The target is a phage XkdN-like protein from Negativicutes.

Target sequence: MNLAEALLAADAGKVMKKATKDFEVKRLSGIIGEPFLLHLCQIPSRRVREIQDGAVKFDRNNKPVGADTYKLQIMLLVDGITNKDFDNREVLKHYGAGTRKDLFEKLFNAGEIADIAEQITELCGFGGEQGAAKVEEVKN

Starting minibinder sequence: NKMTREERITAERNRSDFQALADERLRLSQEAKRAGDSEAAAGYKGEHIAYRLIVLRIESDLRAAA

Predicted starting complex, target first:
């Protein structure tokens, strides 16, 4: 059976299922008195590329000319956090936020944004097991 | 589809340069943490992660062209 025949026989829902995980923001858990859990989901590969292209520019020779590292991080949060609570207009209004991006910038400090972005990157398959293994090997 | 020799040399150089930036930011994050400057440490960690993402994209491009 060739690849096309295998894909046609497969359950599309199982094949296209996105990787997910929950991530606790411990500082906010302490403030609200219960676990503040983000539902993180892998971002489609095409969308990750769009986010990168919008923040990093390469010239015609594939040379980087600049990077907005904060924009990379925050846009990963915007697309990778799936909790519907952050689409609630009353929540947005309560925090004076016009968009999900504004809300996340108000809710999370720089360290939390970096940590959440790291988790989303791992779900997208860029920093997975190999990245974690390298960090542990360098530990001592 | 195949990457030219010149394109590959450029991609490898860019990967090296961004990796150096990522390593430097990690080092700065660890130094700031030891100094008790948690805000600076968080900022440097975020920069480290962003540069790592760029490195991973370049590595992906290099693999696809191999």
């Amino acid at each position: 059976m060739n690849l096309a025949e295998a894909l046609l026989a497969a359950d599309a829902g199982k094949v296209m299922k996105k990787a997910t995980k929950d991530f606790e923001v411990k500082r906010l858990s302490g403030i609200i008195g219960e676990p503040f859990l983000l539902h993180l989901c892998q971002i489609p590969s095409r969308r990750v590329r769009e986010i990168q292209d919008g923040a990093v520019k390469f010239d015609r020779n594939n040379k980087p000319v600049g990077a907005d590292t904060y924009k990379l991080q925050i846009m990963l949060l915007v697309d990778g956090i799936t909790n519907k609570d952050f689409d609630n207009r009353e929540v947005l209004k309560h925090y004076g936020a016009g968009t999900r991006k504004d809300l996340f910038e108000k809710l999370f400090n720089a360290g939390e944004i970096a940590d959440i972005a790291e988790q989303i990157t791992e779900l997208c398959g860029f920093g997975g097991e190999q990245g974690a293994a390298k960090v542990e090997e360098v530990k001592n | 589809n195949k990457m030219t020799r010149e394109e590959r040399i450029t991609a490898e150089r860019n990967r090296s340069d961004f990796q150096a930036l990522a390593d430097e930011r990690l080092r700065l994050s660890q130094e700031a943490k030891r100094a008790g400057d948690s805000e600076a440490a968080a900022g440097y960690k975020g920069e480290h992660i962003a540069y790592r993402l760029i490195v991973l994209r370049i590595e992906s491009d290099l693999r696809a062209a191999a």

All structures and binding changes described here are computed predictions, not measurements.

Would you expect L53→M, in the binder's second helix, to destabilise the complex? The leucine rests against target Q52, L76 and F126. No, predicted stability stays about the same, and the starting design remains the incumbent. The mutant cannot be placed reliably on the target, so its contacts are unknown, though methionine may be close enough in size and greasiness to stand in for leucine.

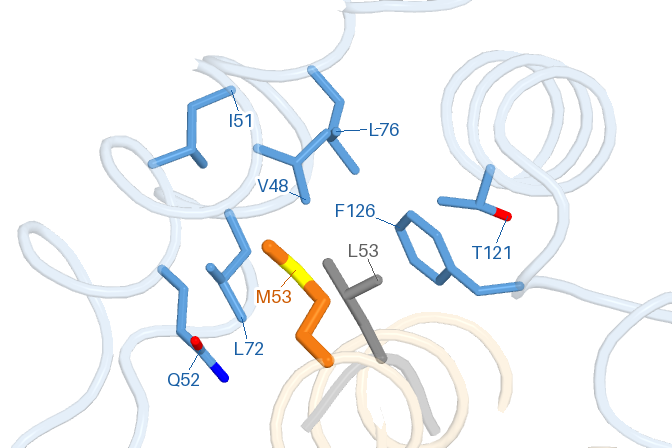
Binder L53→M, with the old side chain in gray, the new one in orange, and target residues including Q52, L76 and F126 in blue. These views use one predicted model apiece and draw its polar contacts as dashes; only those that persist from model to model count as bonds in the text.

If we introduce G46→Q, where the binder's glycine makes a backbone hydrogen bond to target Q73, should we expect an improvement? No, expect a decline, so glycine stays. The mutant's position is uncertain, but a long side chain may be hard to fit where the helix runs so close to the target.

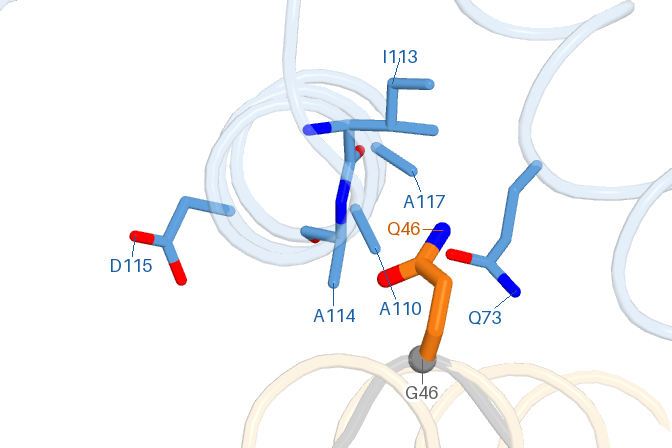
Binder G46→Q laid onto the earlier design's pose, near target Q73, A110 and A114.

Might H48→Y, replacing a second-helix histidine that has no steady contact with the target, be expected to bind more poorly? No; it is predicted to bind far better, and this mutant becomes the incumbent. The tyrosine lies against target E118 and the binder shifts. Binder K45 gains packing against target A114 and E118, and binder I49 against target Q73. Binder N14, G46 and A50 lose their respective holds on target P64, Q73 and T69. The larger ring probably reaches a surface that histidine could not, favouring a better seating of the whole helix.

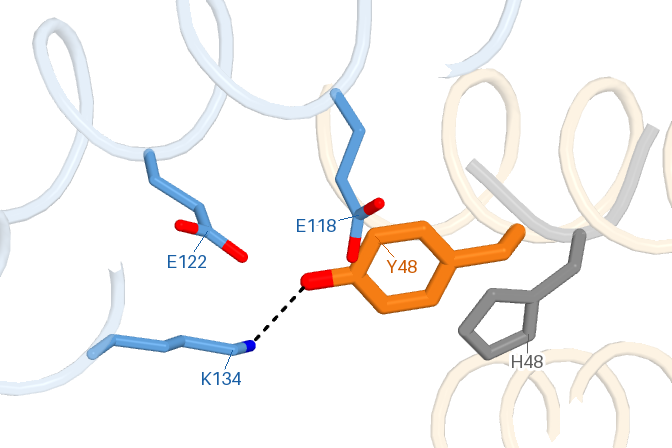
Binder H48→Y beside target E118, E122 and K134.

Judge the mutant combining A42→M, K45→H and I54→N: does predicted binding drop? Binder A42 grazes target A110, G111 and A114; binder K45 lies against target A114 and forms salt bridges with D115 and E118; binder I54 meets target P64. Yes, it drops steeply in the prediction, and the incumbent stands. No dependable pose emerges. Losing the lysine's charge and making a hydrophobic contact polar are both plausible costs, but the substitutions cannot be judged separately.

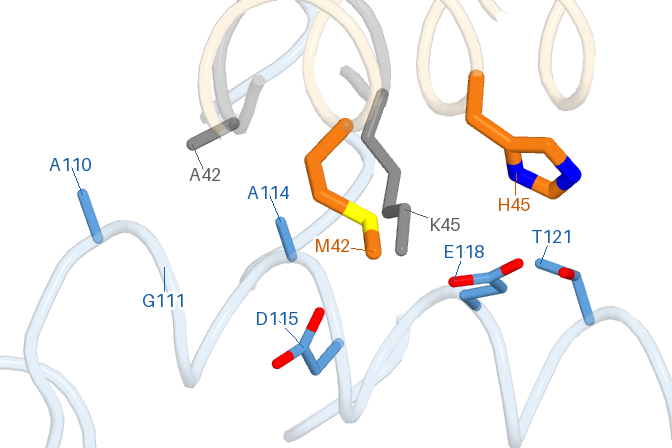
Binder K45→H and A42→M near target A110, A114, D115 and E118.

How would predicted binding shift if the binder took on A50→F, at a second-helix alanine that only brushes target T69 and L72? It would probably strengthen, and F50 joins Y48 in the incumbent. The ring settles against target V56, P64, A67 and L72. These form a nonpolar patch, which phenylalanine seems to cover far more fully than a methyl group can.

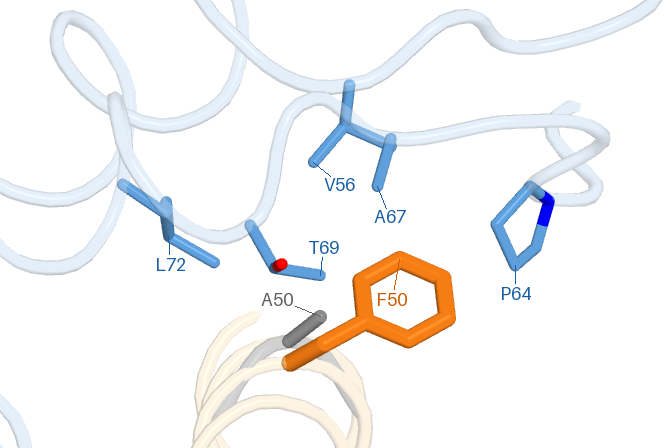
Binder A50→F among target V56, P64, A67 and L72.

True or false: L26→K, at a leucine in the binder's first helix that scarcely reaches target E118, strengthens predicted binding? False; computed binding is essentially unchanged, and the substitution is not kept. The lysine does form a salt bridge with target E122. An exposed charge pair may gain little, since both partners already interact well with water.

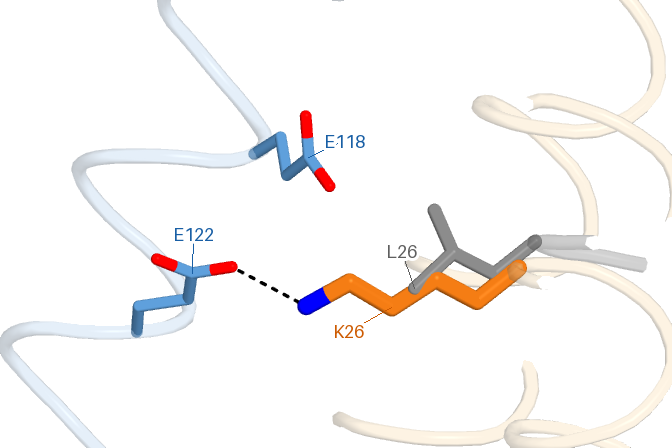
Binder L26→K with target E118 and E122.

Would you expect I54→L to destabilise the complex, given that the binder's isoleucine now sits against target F58 and P64? Yes, the complex is predicted to be greatly destabilised, and the incumbent is unchanged. The leucine merely skims target Q52. Binder R57 also loses its contact with target F58, although binder L53 picks up target V48. Leucine matches isoleucine in size but branches differently, and in this mutant it apparently fails to keep hold of the patch.

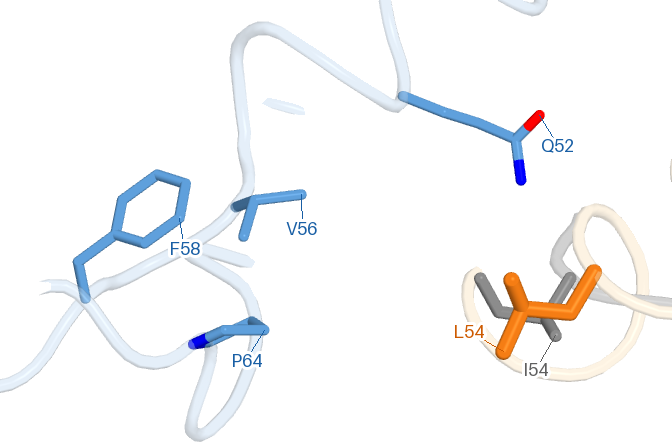
Binder I54→L near target Q52, V56, F58 and P64.

If we introduce Y48→D, F50→H and L53→I together, should we expect the binder to improve? Its Y48 leans on target E118, its F50 covers the nonpolar patch, and its L53 touches target Q52, L72, L76 and T121, with a backbone hydrogen bond to Q52. No, expect a large decline; none is kept. The mutant has no trustworthy placement. An acid near target E118 and a more polar ring at the patch could each hurt, as could the reshaped side chain at binder position 53.

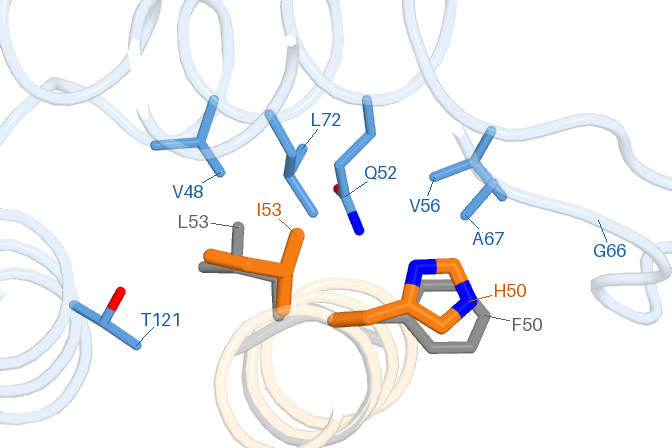
Binder L53→I and F50→H laid onto the earlier design's pose, near target Q52, V56, A67 and L72.

Might the mutant with I49→F, L53→Y and S60→A be expected to bind more poorly? Binder I49 contacts target Q73, A117 and E118; binder L53 nestles among target Q52, L72, L76 and T121; binder S60 just reaches target R49. Yes, much poorer binding is expected, and the mutant is set aside. Its contacts are unresolved. Aromatic rings may overcrowd sites already filled by smaller side chains, though no single substitution can be blamed.

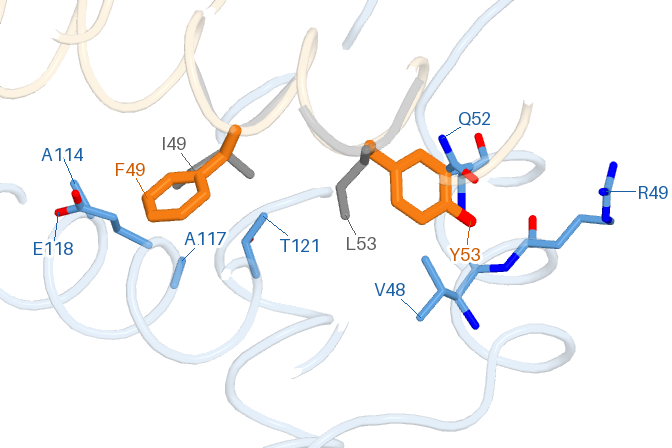
Binder I49→F and L53→Y laid onto the earlier design's pose, near target Q52, A117, E118 and T121.

Judge Y48→S, F50→Q and R57→M together: does predicted binding drop? Binder Y48 and F50 rest on target E118 and the nonpolar patch. Binder R57 forms a salt bridge with target D53 and lies along Q52, F58 and the like-charged R49. Yes, computed binding falls sharply, and the incumbent holds. The pose is too uncertain to read, but giving up both rings and a salt bridge at once probably removes too much of the interface.

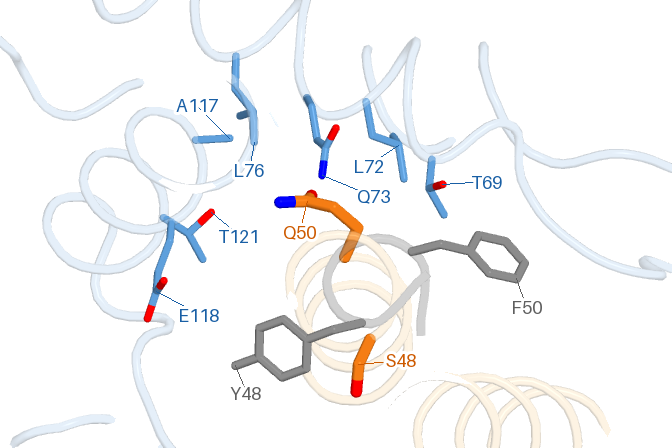
Binder F50→Q and Y48→S near target T69, L72, Q73 and E118.

How would predicted binding shift with L53→W alone, enlarging the binder leucine that sits among target Q52, L72, L76 and T121? It would likely weaken a great deal, so leucine stays. Tryptophan touches target V48, L72, L76, T121 and C124, keeps the backbone hydrogen bond to Q52 and adds a hydrogen bond to T121. However, binder F50 comes away from target L72, and binder I54 from target F58. The bulky ring seems to win its own contacts at its neighbours' expense.

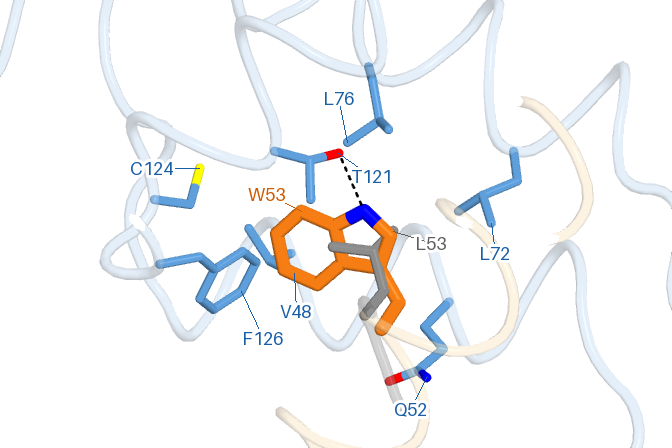
Binder L53→W among target V48, Q52, L72, L76, T121 and C124.

True or false: R57→I strengthens predicted binding? The binder's arginine pairs with target D53 and touches Q52 and F58, but also sits close to the positive R49. False; binding is expected to get much weaker, and arginine is retained. Isoleucine still meets target R49 and Q52, without the salt bridge or the F58 contact. Among other rearrangements, binder F18 and F50 leave target P64, and F50 engages target Q52. The arginine's reach and charge pairing probably outweigh any repulsion.

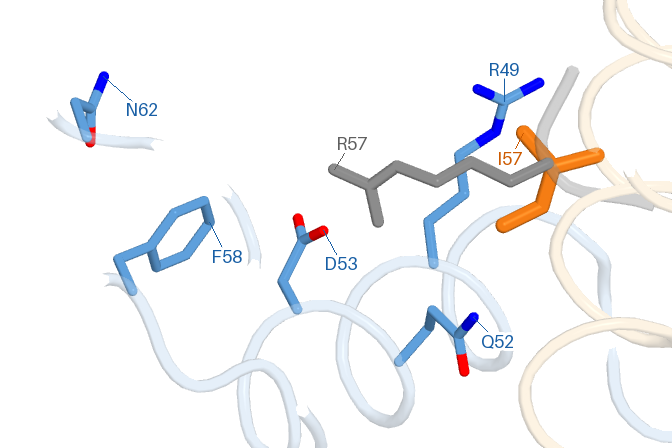
Binder R57→I near target R49, Q52, D53 and F58.

Would you expect G46→A to destabilise the complex, now that the binder's glycine only grazes target T69 and Q73? No, predicted stability stays about the same, and the incumbent keeps glycine. Alanine makes the same faint contacts. Together with the earlier glutamine mutant, this suggests room for a methyl group but perhaps not for a long side chain.

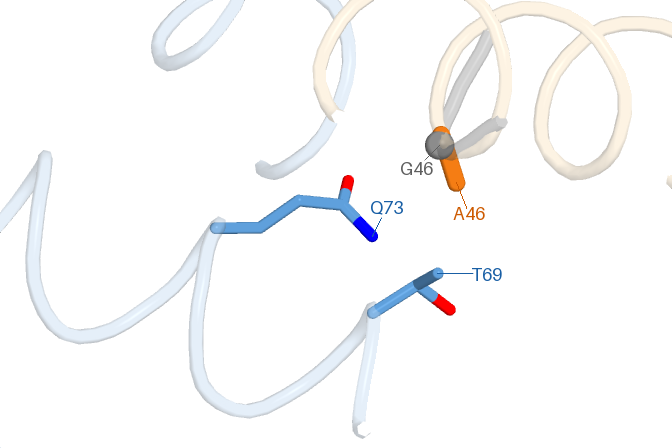
Binder G46→A beside target T69 and Q73.

If we introduce L56→F, late in the second helix where leucine lies against target C124 and G125, should we expect the binder to improve? No, expect a decline, leaving the incumbent as it is. The ring keeps target G125 and reaches S45 and V48, but gives up C124. A flat, rigid ring may fit this spot less closely than branched leucine.

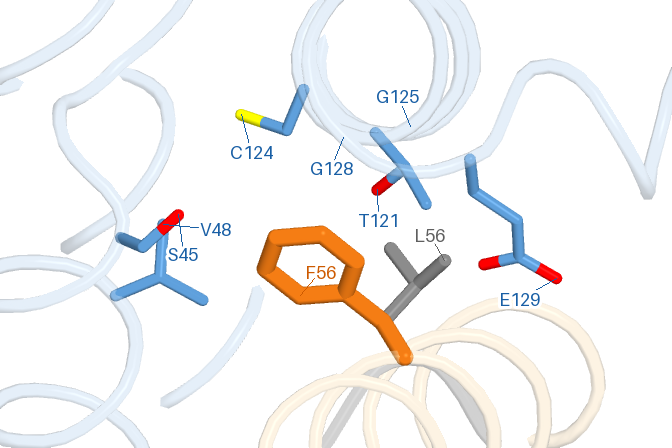
Binder L56→F near target S45, V48, C124 and G125.

Might F50→D, replacing the binder ring that covers target V56, P64, A67 and L72, be expected to bind more poorly? Yes, far poorer binding is expected, and phenylalanine stays. No reliable arrangement is found for the complex. Aspartate would leave much of the patch uncovered and bring a charge to a nonpolar surface, which is the likely cost.

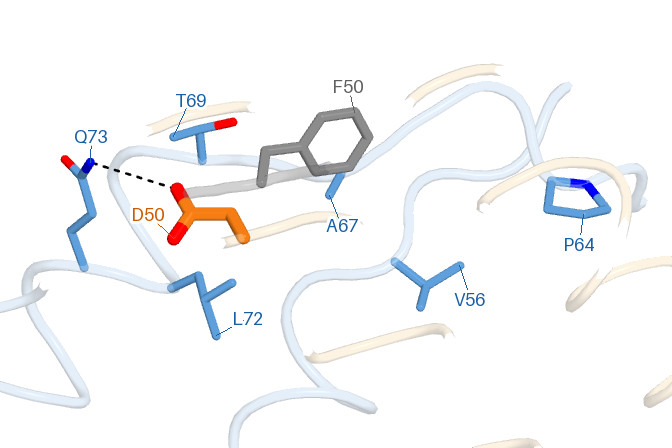
Binder F50→D with target V56, P64, A67 and L72.

Judge the mutant carrying F18→Y, I49→F and R57→K: does predicted binding drop? Binder F18, on the first helix, touches target P64; binder I49 meets target Q73, A117 and E118; binder R57 pairs with target D53. Yes, it is predicted to drop heavily, and none is carried forward. There is no settled pose to explain why. I49→F has now appeared in two poor mutants, but never alone, and even mild changes such as arginine to lysine alter reach and hydrogen bonding.

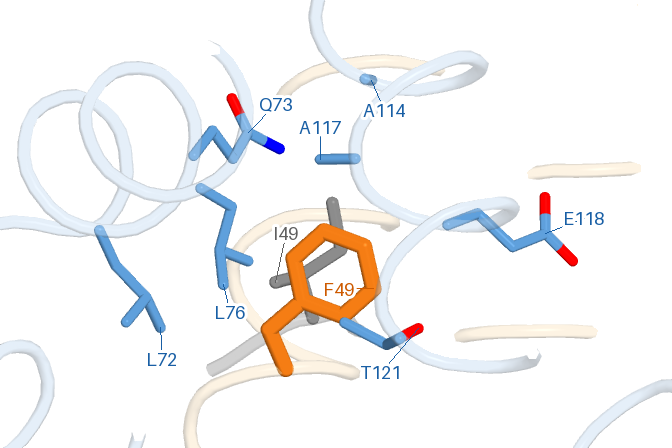
Binder I49→F near target Q73, L76, A117 and E118.

How would predicted binding shift if the binder took on G46→D, Y48→F and R57→Y? Its glycine lies near target T69 and Q73, its tyrosine rests on target E118, and its arginine bridges to target D53. It would likely weaken severely, so the incumbent remains. With the placement in doubt, the cause is open. A charge in a tight spot and the missing salt bridge are both candidates, and the value of the tyrosine's hydroxyl cannot be separated out.

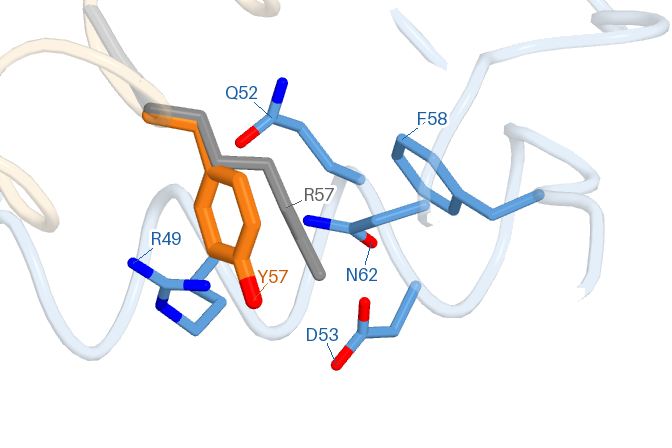
Binder R57→Y laid onto the earlier design's pose, near target R49, Q52, D53 and F58.

True or false: L56→Y, replacing the binder leucine against target C124 and G125, strengthens predicted binding? False; computed binding gets much weaker, and leucine is kept. Tyrosine trades both contacts for target S45 and V48. Further along the helix, binder Y48 loses target E118 and binder I49 loses target Q73. As with phenylalanine, a ring seems ill suited here, and the added hydroxyl may spread the disturbance.

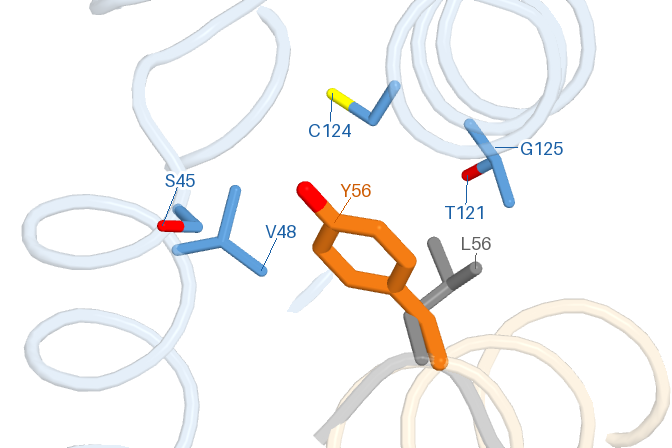
Binder L56→Y near target S45, V48, C124 and G125.

Would you expect L26→K, A42→I and I54→L together to destabilise the complex? Binder L26 brushes target E118, binder A42 grazes target A110, G111 and A114, and binder I54 sits against target F58 and P64. No, the complex is predicted to be stabilised, and this mutant becomes the incumbent. Binder K26 forms a salt bridge with target E122, and binder I42 rests on target A110 and G111. Binder L54 now holds target F58 and P64, while binder L53 loses target T121.

Alone, L26→K made little difference and I54→L was strongly unfavourable. The added packing from I42 may help seat the helix so that leucine fits, but A42→I is never tested by itself, so the gain belongs to the combination.

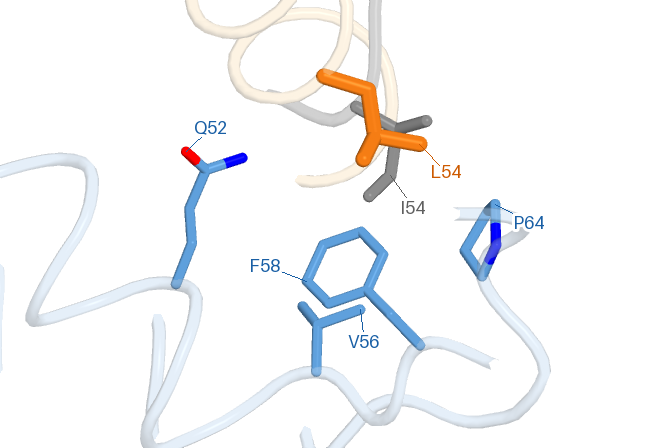
Binder I54→L with target Q52, V56, F58 and P64.

This mutant is the best design overall, predicted to bind far better than the start and with a confidently modelled interface. It carries L26→K, A42→I, H48→Y, A50→F and I54→L.

Final sequence: NKMTREERITAERNRSDFQALADERKRLSQEAKRAGDSEAAIGYKGEYIFYRLLVLRIESDLRAAA

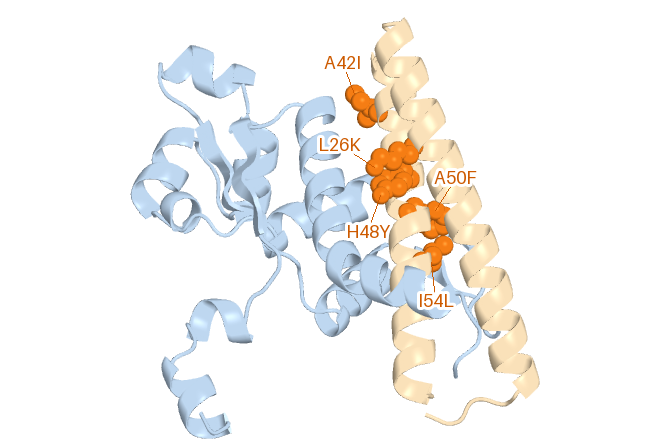
The whole final complex, with the target in pale blue, the binder in pale orange and the side chains that differ from the start as orange spheres.

Against this target, the predictions favour a binder whose second helix has a closely fitted hydrophobic middle and charged residues toward either end. The clearest gains come from tyrosine at 48, against target E118, and phenylalanine at 50, over target V56, P64, A67 and L72. Both replace residues that made little or no contact. Medium-sized aliphatic side chains suit binder positions 49, 53, 54 and 56, with the choice of isoleucine or leucine at 54 depending on the other substitutions present. Binder I42 and F18 extend the packing to target A110 and P64 respectively, and position 46 is best left small.

The favoured design also meets the target's acids with positive side chains: binder K45 pairs with target D115 and E118, binder R57 with target D53, and binder K26 with target E122, although that last pair adds little alone. Binder D61 supplies an opposite charge for target R49. The predictions argue against a charge at binder position 50, a long side chain at 46, tryptophan at 53, aromatic rings at 56 and a hydrophobic replacement for R57. Where a side chain already fits, extra bulk tends to cost more than it gains.